Researcher: The binder covers a surface of helices and neighbouring loops on a RidA family protein from Bacteroidota.

The target sequence is: MKRTIRASQDNSSGTPFTPGVEAGGFVFISGQICQVFNTVTLRKDNITMETTQVMENLGAVLKGADLGYEHLVKCTIYITNLQYYAEVNRVYQTYFTVGDPPARETLGVKDLPRGVNVMISAIAYKG

The starting minibinder, 75 residues long, is: SSNYPDKLSPIAQKIYLKGYKEELEKVRKGGKSNYTAAELKEIIAFYENLVKKNPGDPDYQKVLNLLRQILELVQ

Co-folded model of the target and the binder:
Amino acid sequence: MKRTIRASQDNSSGTPFTPGVEAGGFVFISGQICQVFNTVTLRKDNITMETTQVMENLGAVLKGADLGYEHLVKCTIYITNLQYYAEVNRVYQTYFTVGDPPARETLGVKDLPRGVNVMISAIAYKG
Amino acid sequence: SSNYPDKLSPIAQKIYLKGYKEELEKVRKGGKSNYTAAELKEIIAFYENLVKKNPGDPDYQKVLNLLRQILELVQ
Repeated sequence: MKRTIRASQDNSSGTPFTPGVEAGGFVFISGQICQVFNTVTLRKDNITMETTQVMENLGAVLKGADLGYEHLVKCTIYITNLQYYAEVNRVYQTYFTVGDPPARETLGVKDLPRGVNVMISAIAYKG
Repeated sequence: SSNYPDKLSPIAQKIYLKGYKEELEKVRKGGKSNYTAAELKEIIAFYENLVKKNPGDPDYQKVLNLLRQILELVQ
């Protein structure tokens, strides 16, 4: 039986997944896309705004676990075109102003959910 | 309690303000908006909430005004 521990007391109503799962002091964060909070709208104006929304959504899950970006230990970045790599990096790095950034990998993929161009999954450690 | 903040980070505020200024300029010149009218109305509602929750921050109102102008041009 799979054990699921929510990082926040709020439950995602009507979604088929858990935004964050805590186990053994780690928080496993579902892949985040550029969905605007409390809407079905995607912030896809350009890669800069898209990546910003992804990072903000990642931060919202972290805040739900009483954590910050400094608690991230691993990020996996999925992009649909490696031409976006430099701009995704530029936005991403602005969120890591305290300590070293997490371990990271970046993959070029054919497609992402809902036709987005950037998705980031992550693992945090409460320490 | 809520996983969703009542305000945006300073990073996001700066980027979104610039982005919507560019979107408005593009649409005024006859370019296609990145958003449908329905999507714009959702983002507008989101920013109406931010303005209500943060009356001391003028940037949310600036973005709200930009979004409303884009909506007028799209519909």

Modeller: All structures and effects here come from computation, not experiment. Each step mutates the parent, meaning the best binder so far.

Researcher: P5, in the binder's opening loop, touches target F37. Y16, in its first helix, lies against target R43, M49 and T52 and hydrogen-bonds to Q53. What's the verdict on P5→T/Y16→E?

Modeller: Unfavourable, with much weaker predicted binding. No reliable bound arrangement emerges. A carboxylate probably suits the patch around target M49 poorly, though losing the proline may also matter.

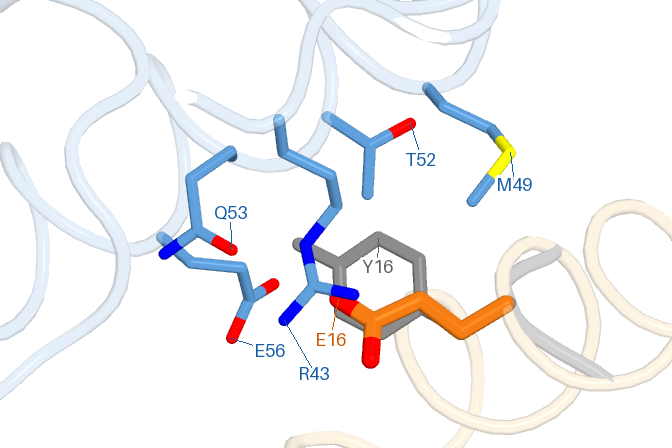
Y16→E overlaid on the parent's pose, with the old side chain gray, the new one orange, and target R43, M49, T52 and Q53 blue. Throughout, dashed lines are the polar contacts of just the one model drawn; the text counts only contacts that most of the models share.

Researcher: Besides Y16, there's I11 against target T94 and Y95, Y35 hydrogen-bonded to target D45, and E39 against target T41. Give me a call on I11→F/Y16→H/Y35→F/E39→I: keep, cut, or indifferent?

Modeller: Cut; predicted binding worsens greatly, and the binder's placement becomes uncertain. F35 lacks tyrosine's hydrogen-bonding hydroxyl and H16 offers less nonpolar surface, but any of these mutations could contribute.

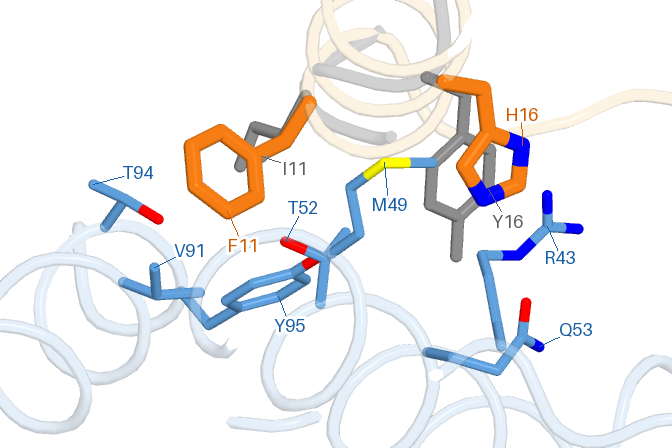
Y16→H and I11→F overlaid on the parent's pose, with target R43, M49, T94 and Y95.

Researcher: S2 and L8 make no steady contact, Y4 touches target F37, and Y20 meets target M49 and hydrogen-bonds to R43. Does S2→R/Y4→W/L8→A/Y20→Q make the binder less sticky?

Modeller: Yes, far less sticky in the prediction, with no trustworthy contacts to examine. Losing the ring at binder position 20 is one possible cause.

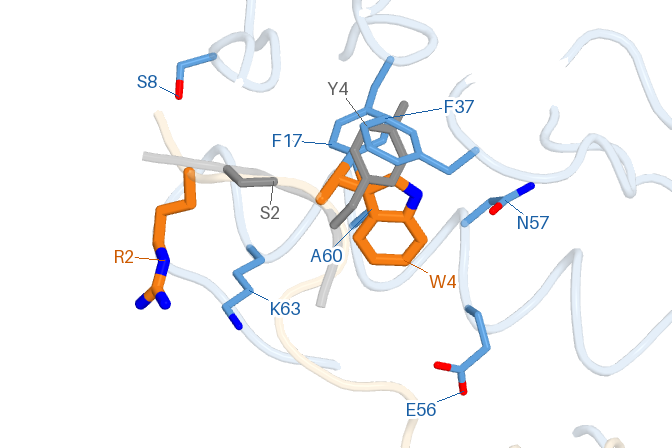
Y4→W and S2→R, with target S8, F37, A60 and K63.

Researcher: P5 rests on target F37, and I15 on target T48, M49 and T52. Does P5→Y/I15→V compromise binding relative to the parent?

Modeller: No, it's a predicted improvement, and both mutations carry forward. Y5 keeps target F37 and adds A7, S8 and A60, while binder Y4 gains target A60 and K63. V15 retains isoleucine's partners. The loop's broader footprint probably helps, although neither mutation is isolated.

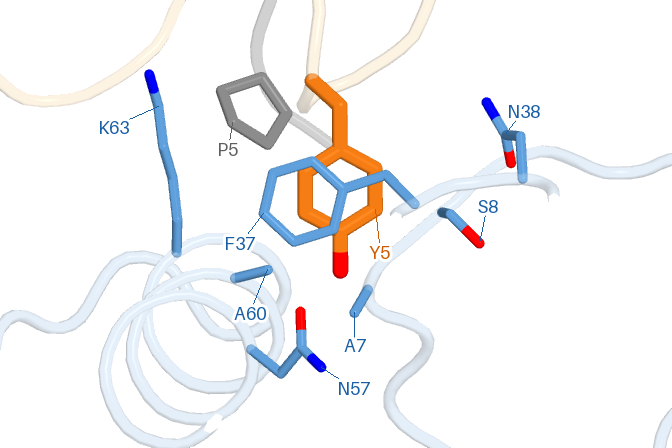
P5→Y, with target A7, S8, F37 and A60.

Researcher: N3, in that loop, has no lasting target contact. Is N3→S an upgrade or a downgrade?

Modeller: Neither; a sideways move in predicted binding, so the parent stays. S3 only grazes target K63, probably too lightly to matter.

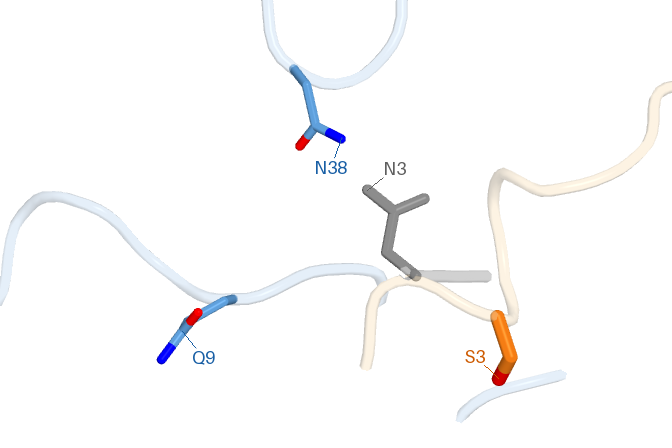
N3→S, with target Q9 and N38.

Researcher: N3 remains free, Y4 touches target G59, A60 and K63, Y5 spans target A7, S8, F37 and A60, and E39 meets target T41. Is binding better after N3→T/Y4→Q/Y5→I/E39→Y, or not?

Modeller: It's predicted to be far worse, and the binder finds no convincing position. Removing both loop rings plausibly sacrifices broad, flat packing surfaces, though a bulky Y39 could also interfere.

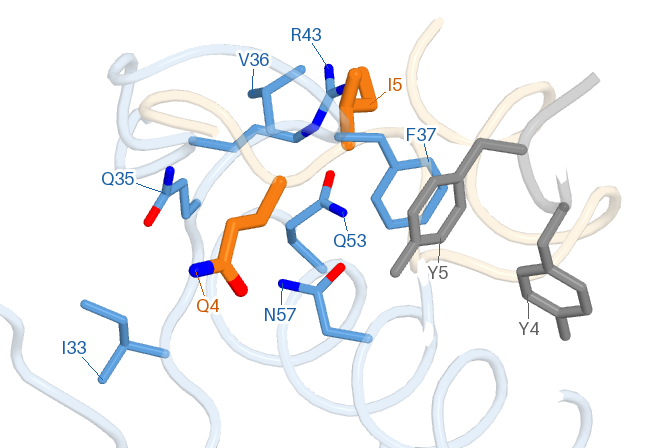
Y4→Q and Y5→I overlaid on the parent's pose, with target V36, F37, R43 and Q53.

Researcher: Binder E23 sits near target D45, and both are negative. What's the verdict on E23→Q?

Modeller: Neutral. Predicted binding is about the same, and E23 stays. Q23 just brushes target D45. Removing a like charge can help, but this repulsion may be weak, perhaps screened by water.

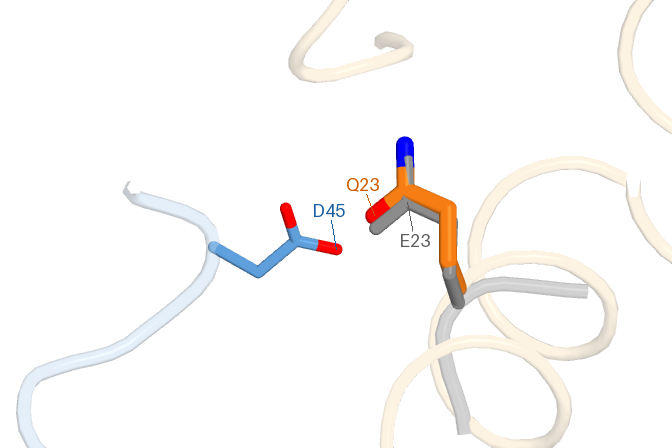
E23→Q, with target D45.

Researcher: Y5 covers the target's F37 patch, V15 meets target T48, M49 and T52, Y20 hydrogen-bonds to target R43, and N34 touches target D45. Keep, cut, or indifferent on Y5→W/V15→A/Y20→W/N34→Y?

Modeller: Cut; computed binding worsens sharply. W5 trades target A7 and S8 for E56 and N57, A15 reaches only target T52, and W20 loses the bond to target R43. New hydrogen bonds, from Y34 to target K44 and Y4 to target A60's backbone, apparently can't compensate.

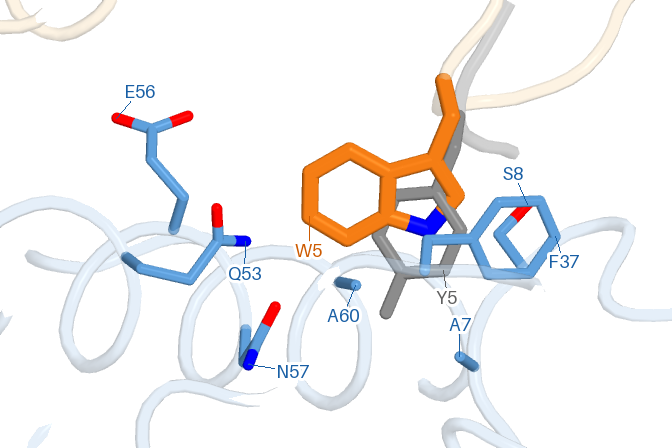
Y5→W, with target A7, F37, E56, N57 and A60.

Researcher: Y16 lies across target R43, M49 and T52, hydrogen-bonding to Q53's side chain and backbone. With Y16→F, does the binder become less sticky?

Modeller: No, it's predicted to become stickier, and this is the new parent. F16 packs against all the same residues without those hydrogen bonds. The ring seems to be what counts; the hydroxyl's bonds may not repay the cost of taking it out of water.

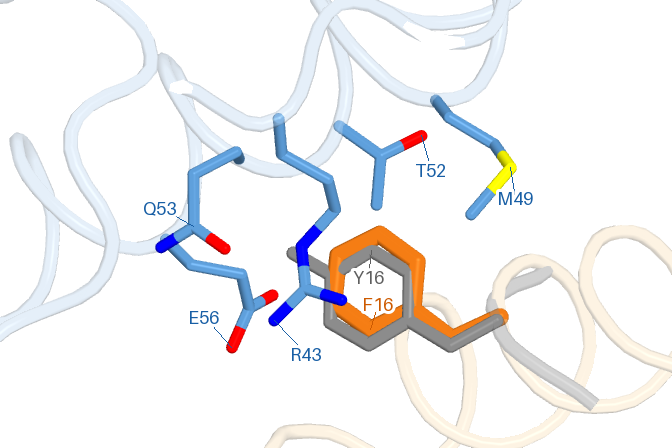
Y16→F, with target R43, M49, T52 and Q53.

Researcher: F16 now holds that patch, N3 skims target A7 to Q9, S9 hydrogen-bonds to target E56, and E42 bonds to target V40 and T41. Does N3→L/S9→H/F16→M/E42→R compromise binding?

Modeller: Yes, severely, as modelled. L3 has no steady partner. H9 touches target Y95 but keeps only the backbone bond to E56. M16 loses target M49 and Q53, and R42 merely touches target T39. Lost packing and lost hydrogen bonds probably add up.

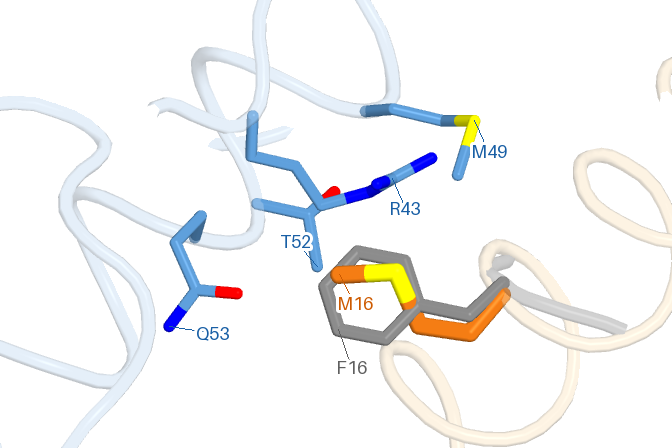
F16→M, with target R43, M49, T52 and Q53.

Researcher: S2 grazes target Q9, and G19 target M49. In the second helix, I43 meets target T41, and F46 target V36 and F37. Is S2→I/G19→E/I43→W/F46→N an upgrade or a downgrade?

Modeller: A large predicted downgrade. W43 spreads over target V36, T41 and R43, and E19 hydrogen-bonds to target N46, but binder positions 2 and 46 hold nothing. The binder shifts, and its loop tyrosines lose some packing. Added bulk may displace it, while asparagine is probably a poor partner for target F37.

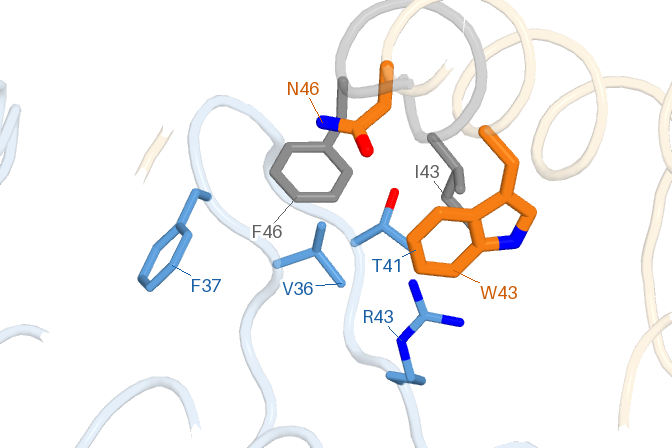
I43→W and F46→N, with target V36, F37, T41 and R43.

Researcher: E39 leans on target T41. E42 touches target T39 and hydrogen-bonds to the V40 and T41 backbone and T41's side chain. Is binding better after E39→V/E42→T, or not?

Modeller: It's expected to be much worse, with no dependable docking geometry. Short, branched residues probably can't reach this target loop as glutamate does, though the two effects aren't separated.

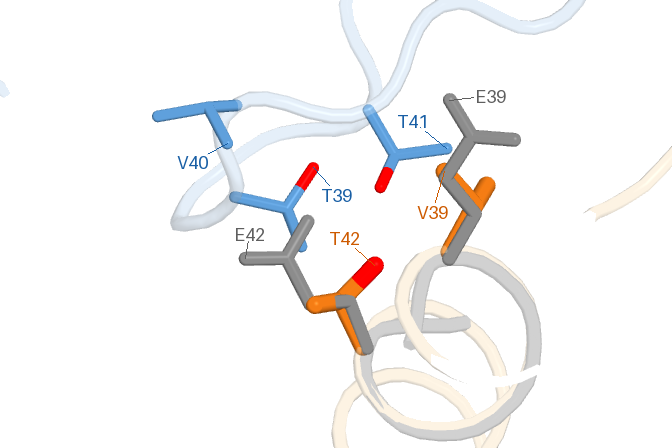
E42→T and E39→V overlaid on the parent's pose, with target T39, V40 and T41.

Researcher: V15 nestles against target T48, M49 and T52, and E39 against target T41. What's the verdict on V15→H/E39→N?

Modeller: Unfavourable, with far weaker computed binding. Yet H15 hydrogen-bonds to target T52, and N39 to target T41. H15 also exchanges target M49 for V91. The contacts don't readily explain so large a drop; perhaps a polar ring fits valine's site poorly.

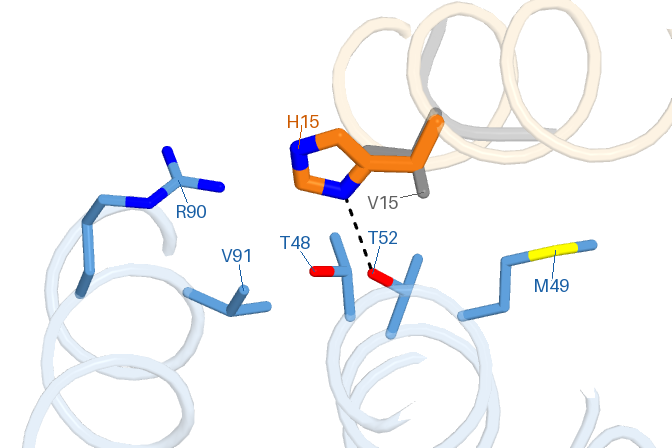
V15→H, with target T48, M49, T52 and V91.

Researcher: S1 is free, S2 skims target Q9, S9 hydrogen-bonds to target E56, and F46 covers target V36 and F37. Your call on S1→G/S2→A/S9→T/F46→V: keep, cut, or indifferent?

Modeller: Keep; predicted binding improves, making this the parent. T9 preserves the bonds to target E56 and adds packing there. G1 stays free, A2 grazes target S8, V46 retains only target F37, and E42 loses its bond to target V40. Threonine's extra methyl may help, but the credit belongs to the group.

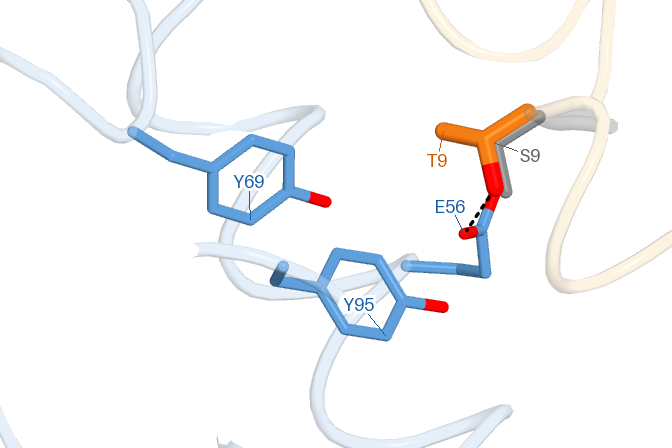
S9→T, with target E56, Y69 and Y95.

Researcher: Y5 contacts target A7, F37 and A60, K7 has no steady partner, and E39 and I43 meet target T41. Does Y5→G/K7→E/E39→L/I43→V make the binder less sticky?

Modeller: Yes, much less sticky by prediction, and no well-defined complex results. Glycine removes the ring and may loosen the binder's loop, while packing around target T41 could suffer too.

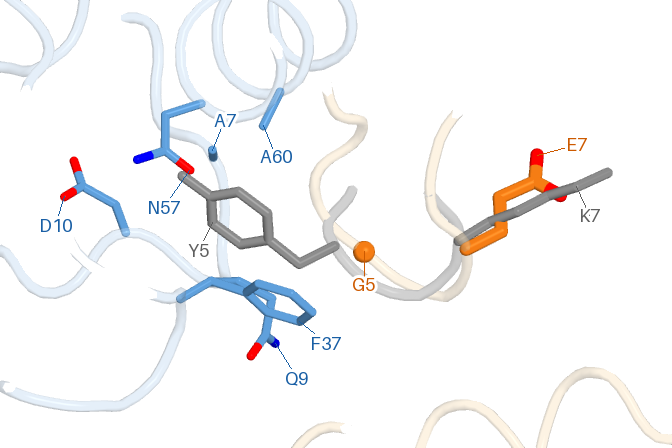
Y5→G and K7→E overlaid on the parent's pose, with target A7, D10, F37 and A60.

Researcher: F16 presses against target R43, M49, T52 and Q53. Does F16→M alone compromise binding?

Modeller: Yes, predicted binding weakens, so F16 stays. M16 keeps target R43 and T52 but loses M49 and Q53, while binder Y5 picks up target N38. Being hydrophobic seems insufficient here: a slim, flexible chain covers less of this patch than a ring.

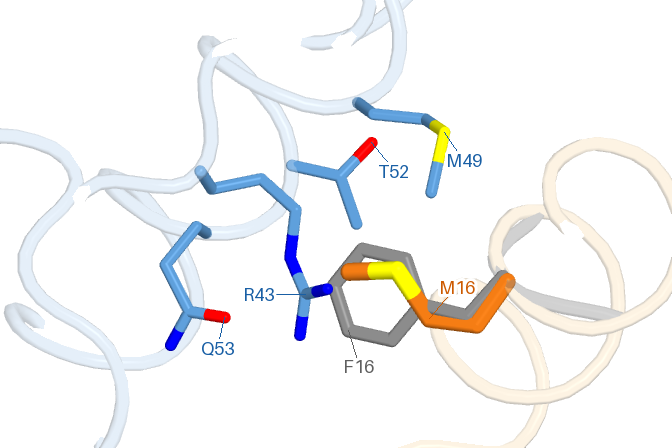
F16→M, with target R43, M49, T52 and Q53.

Researcher: N3 brushes target S8, Y4 covers target A7, A60, K63 and G64, N34 meets target D45, and E39 target T41. Is N3→L/Y4→H/N34→D/E39→L an upgrade or a downgrade?

Modeller: A steep predicted downgrade, and the binder sits differently. L3 lands on target M49 and T52, L39 on target Y84, and D34 near target Q83 and A86, while H4 holds nothing. Losing Y4's packing and putting an acid beside target D45 may both disfavour the earlier arrangement.

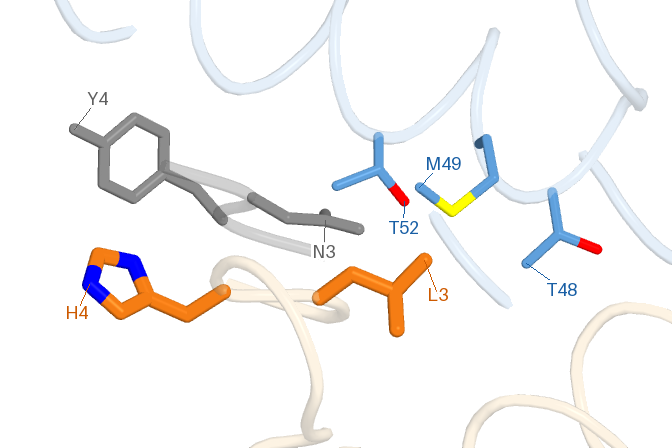
Y4→H and N3→L, with the parent overlaid on the new pose, beside target T48, M49 and T52.

Researcher: Which design comes out best overall?

Modeller: The one carrying S1→G/S2→A/P5→Y/S9→T/I15→V/Y16→F/F46→V. Its predicted binding is far better than the starting design's, and its interface is modelled with confidence.

Its sequence is: GANYYDKLTPIAQKVFLKGYKEELEKVRKGGKSNYTAAELKEIIAVYENLVKKNPGDPDYQKVLNLLRQILELVQ

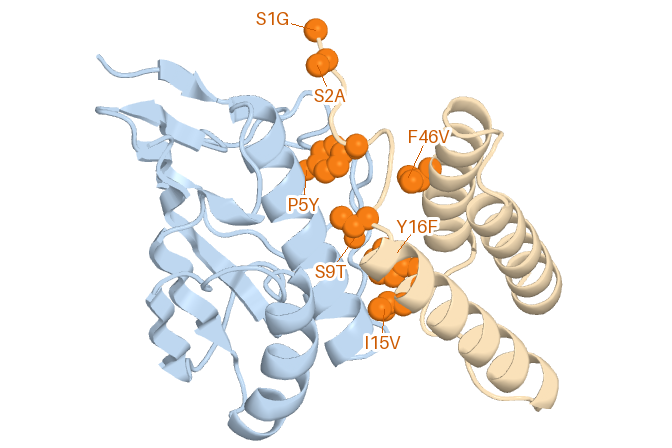
The final complex, with the target pale blue, the binder pale orange, and side chains that differ from the start as orange spheres.

Researcher: So what does this target want from a binder?

Modeller: The predictions most clearly favour a nonpolar aromatic ring at binder position 16, over target R43, M49, T52 and Q53. Single mutations there put phenylalanine above both tyrosine and methionine.

The other preferences rest on grouped mutations and modelled contacts. They favour tyrosines at 4 and 5 across target A7, F37, A60 and K63, a small hydroxyl residue at 9 for target E56, and branched hydrophobics at 11 and 15, against target Y95 and M49 respectively. Binder Y20, Y35 and E42 supply hydrogen bonds to target R43, D45 and T41, in that order, while nonpolar residues at 43 and 46 cover target T41 and F37.

The predictions argue against stripping the loop's rings, putting histidine or alanine at 15, or giving up the hydrogen bonds of E42. Every variant replacing binder E39 fares badly too, though that mutation never occurs alone. Nor do they reward hydrogen bonds for their own sake: variants that gain them while giving up existing packing come out worse.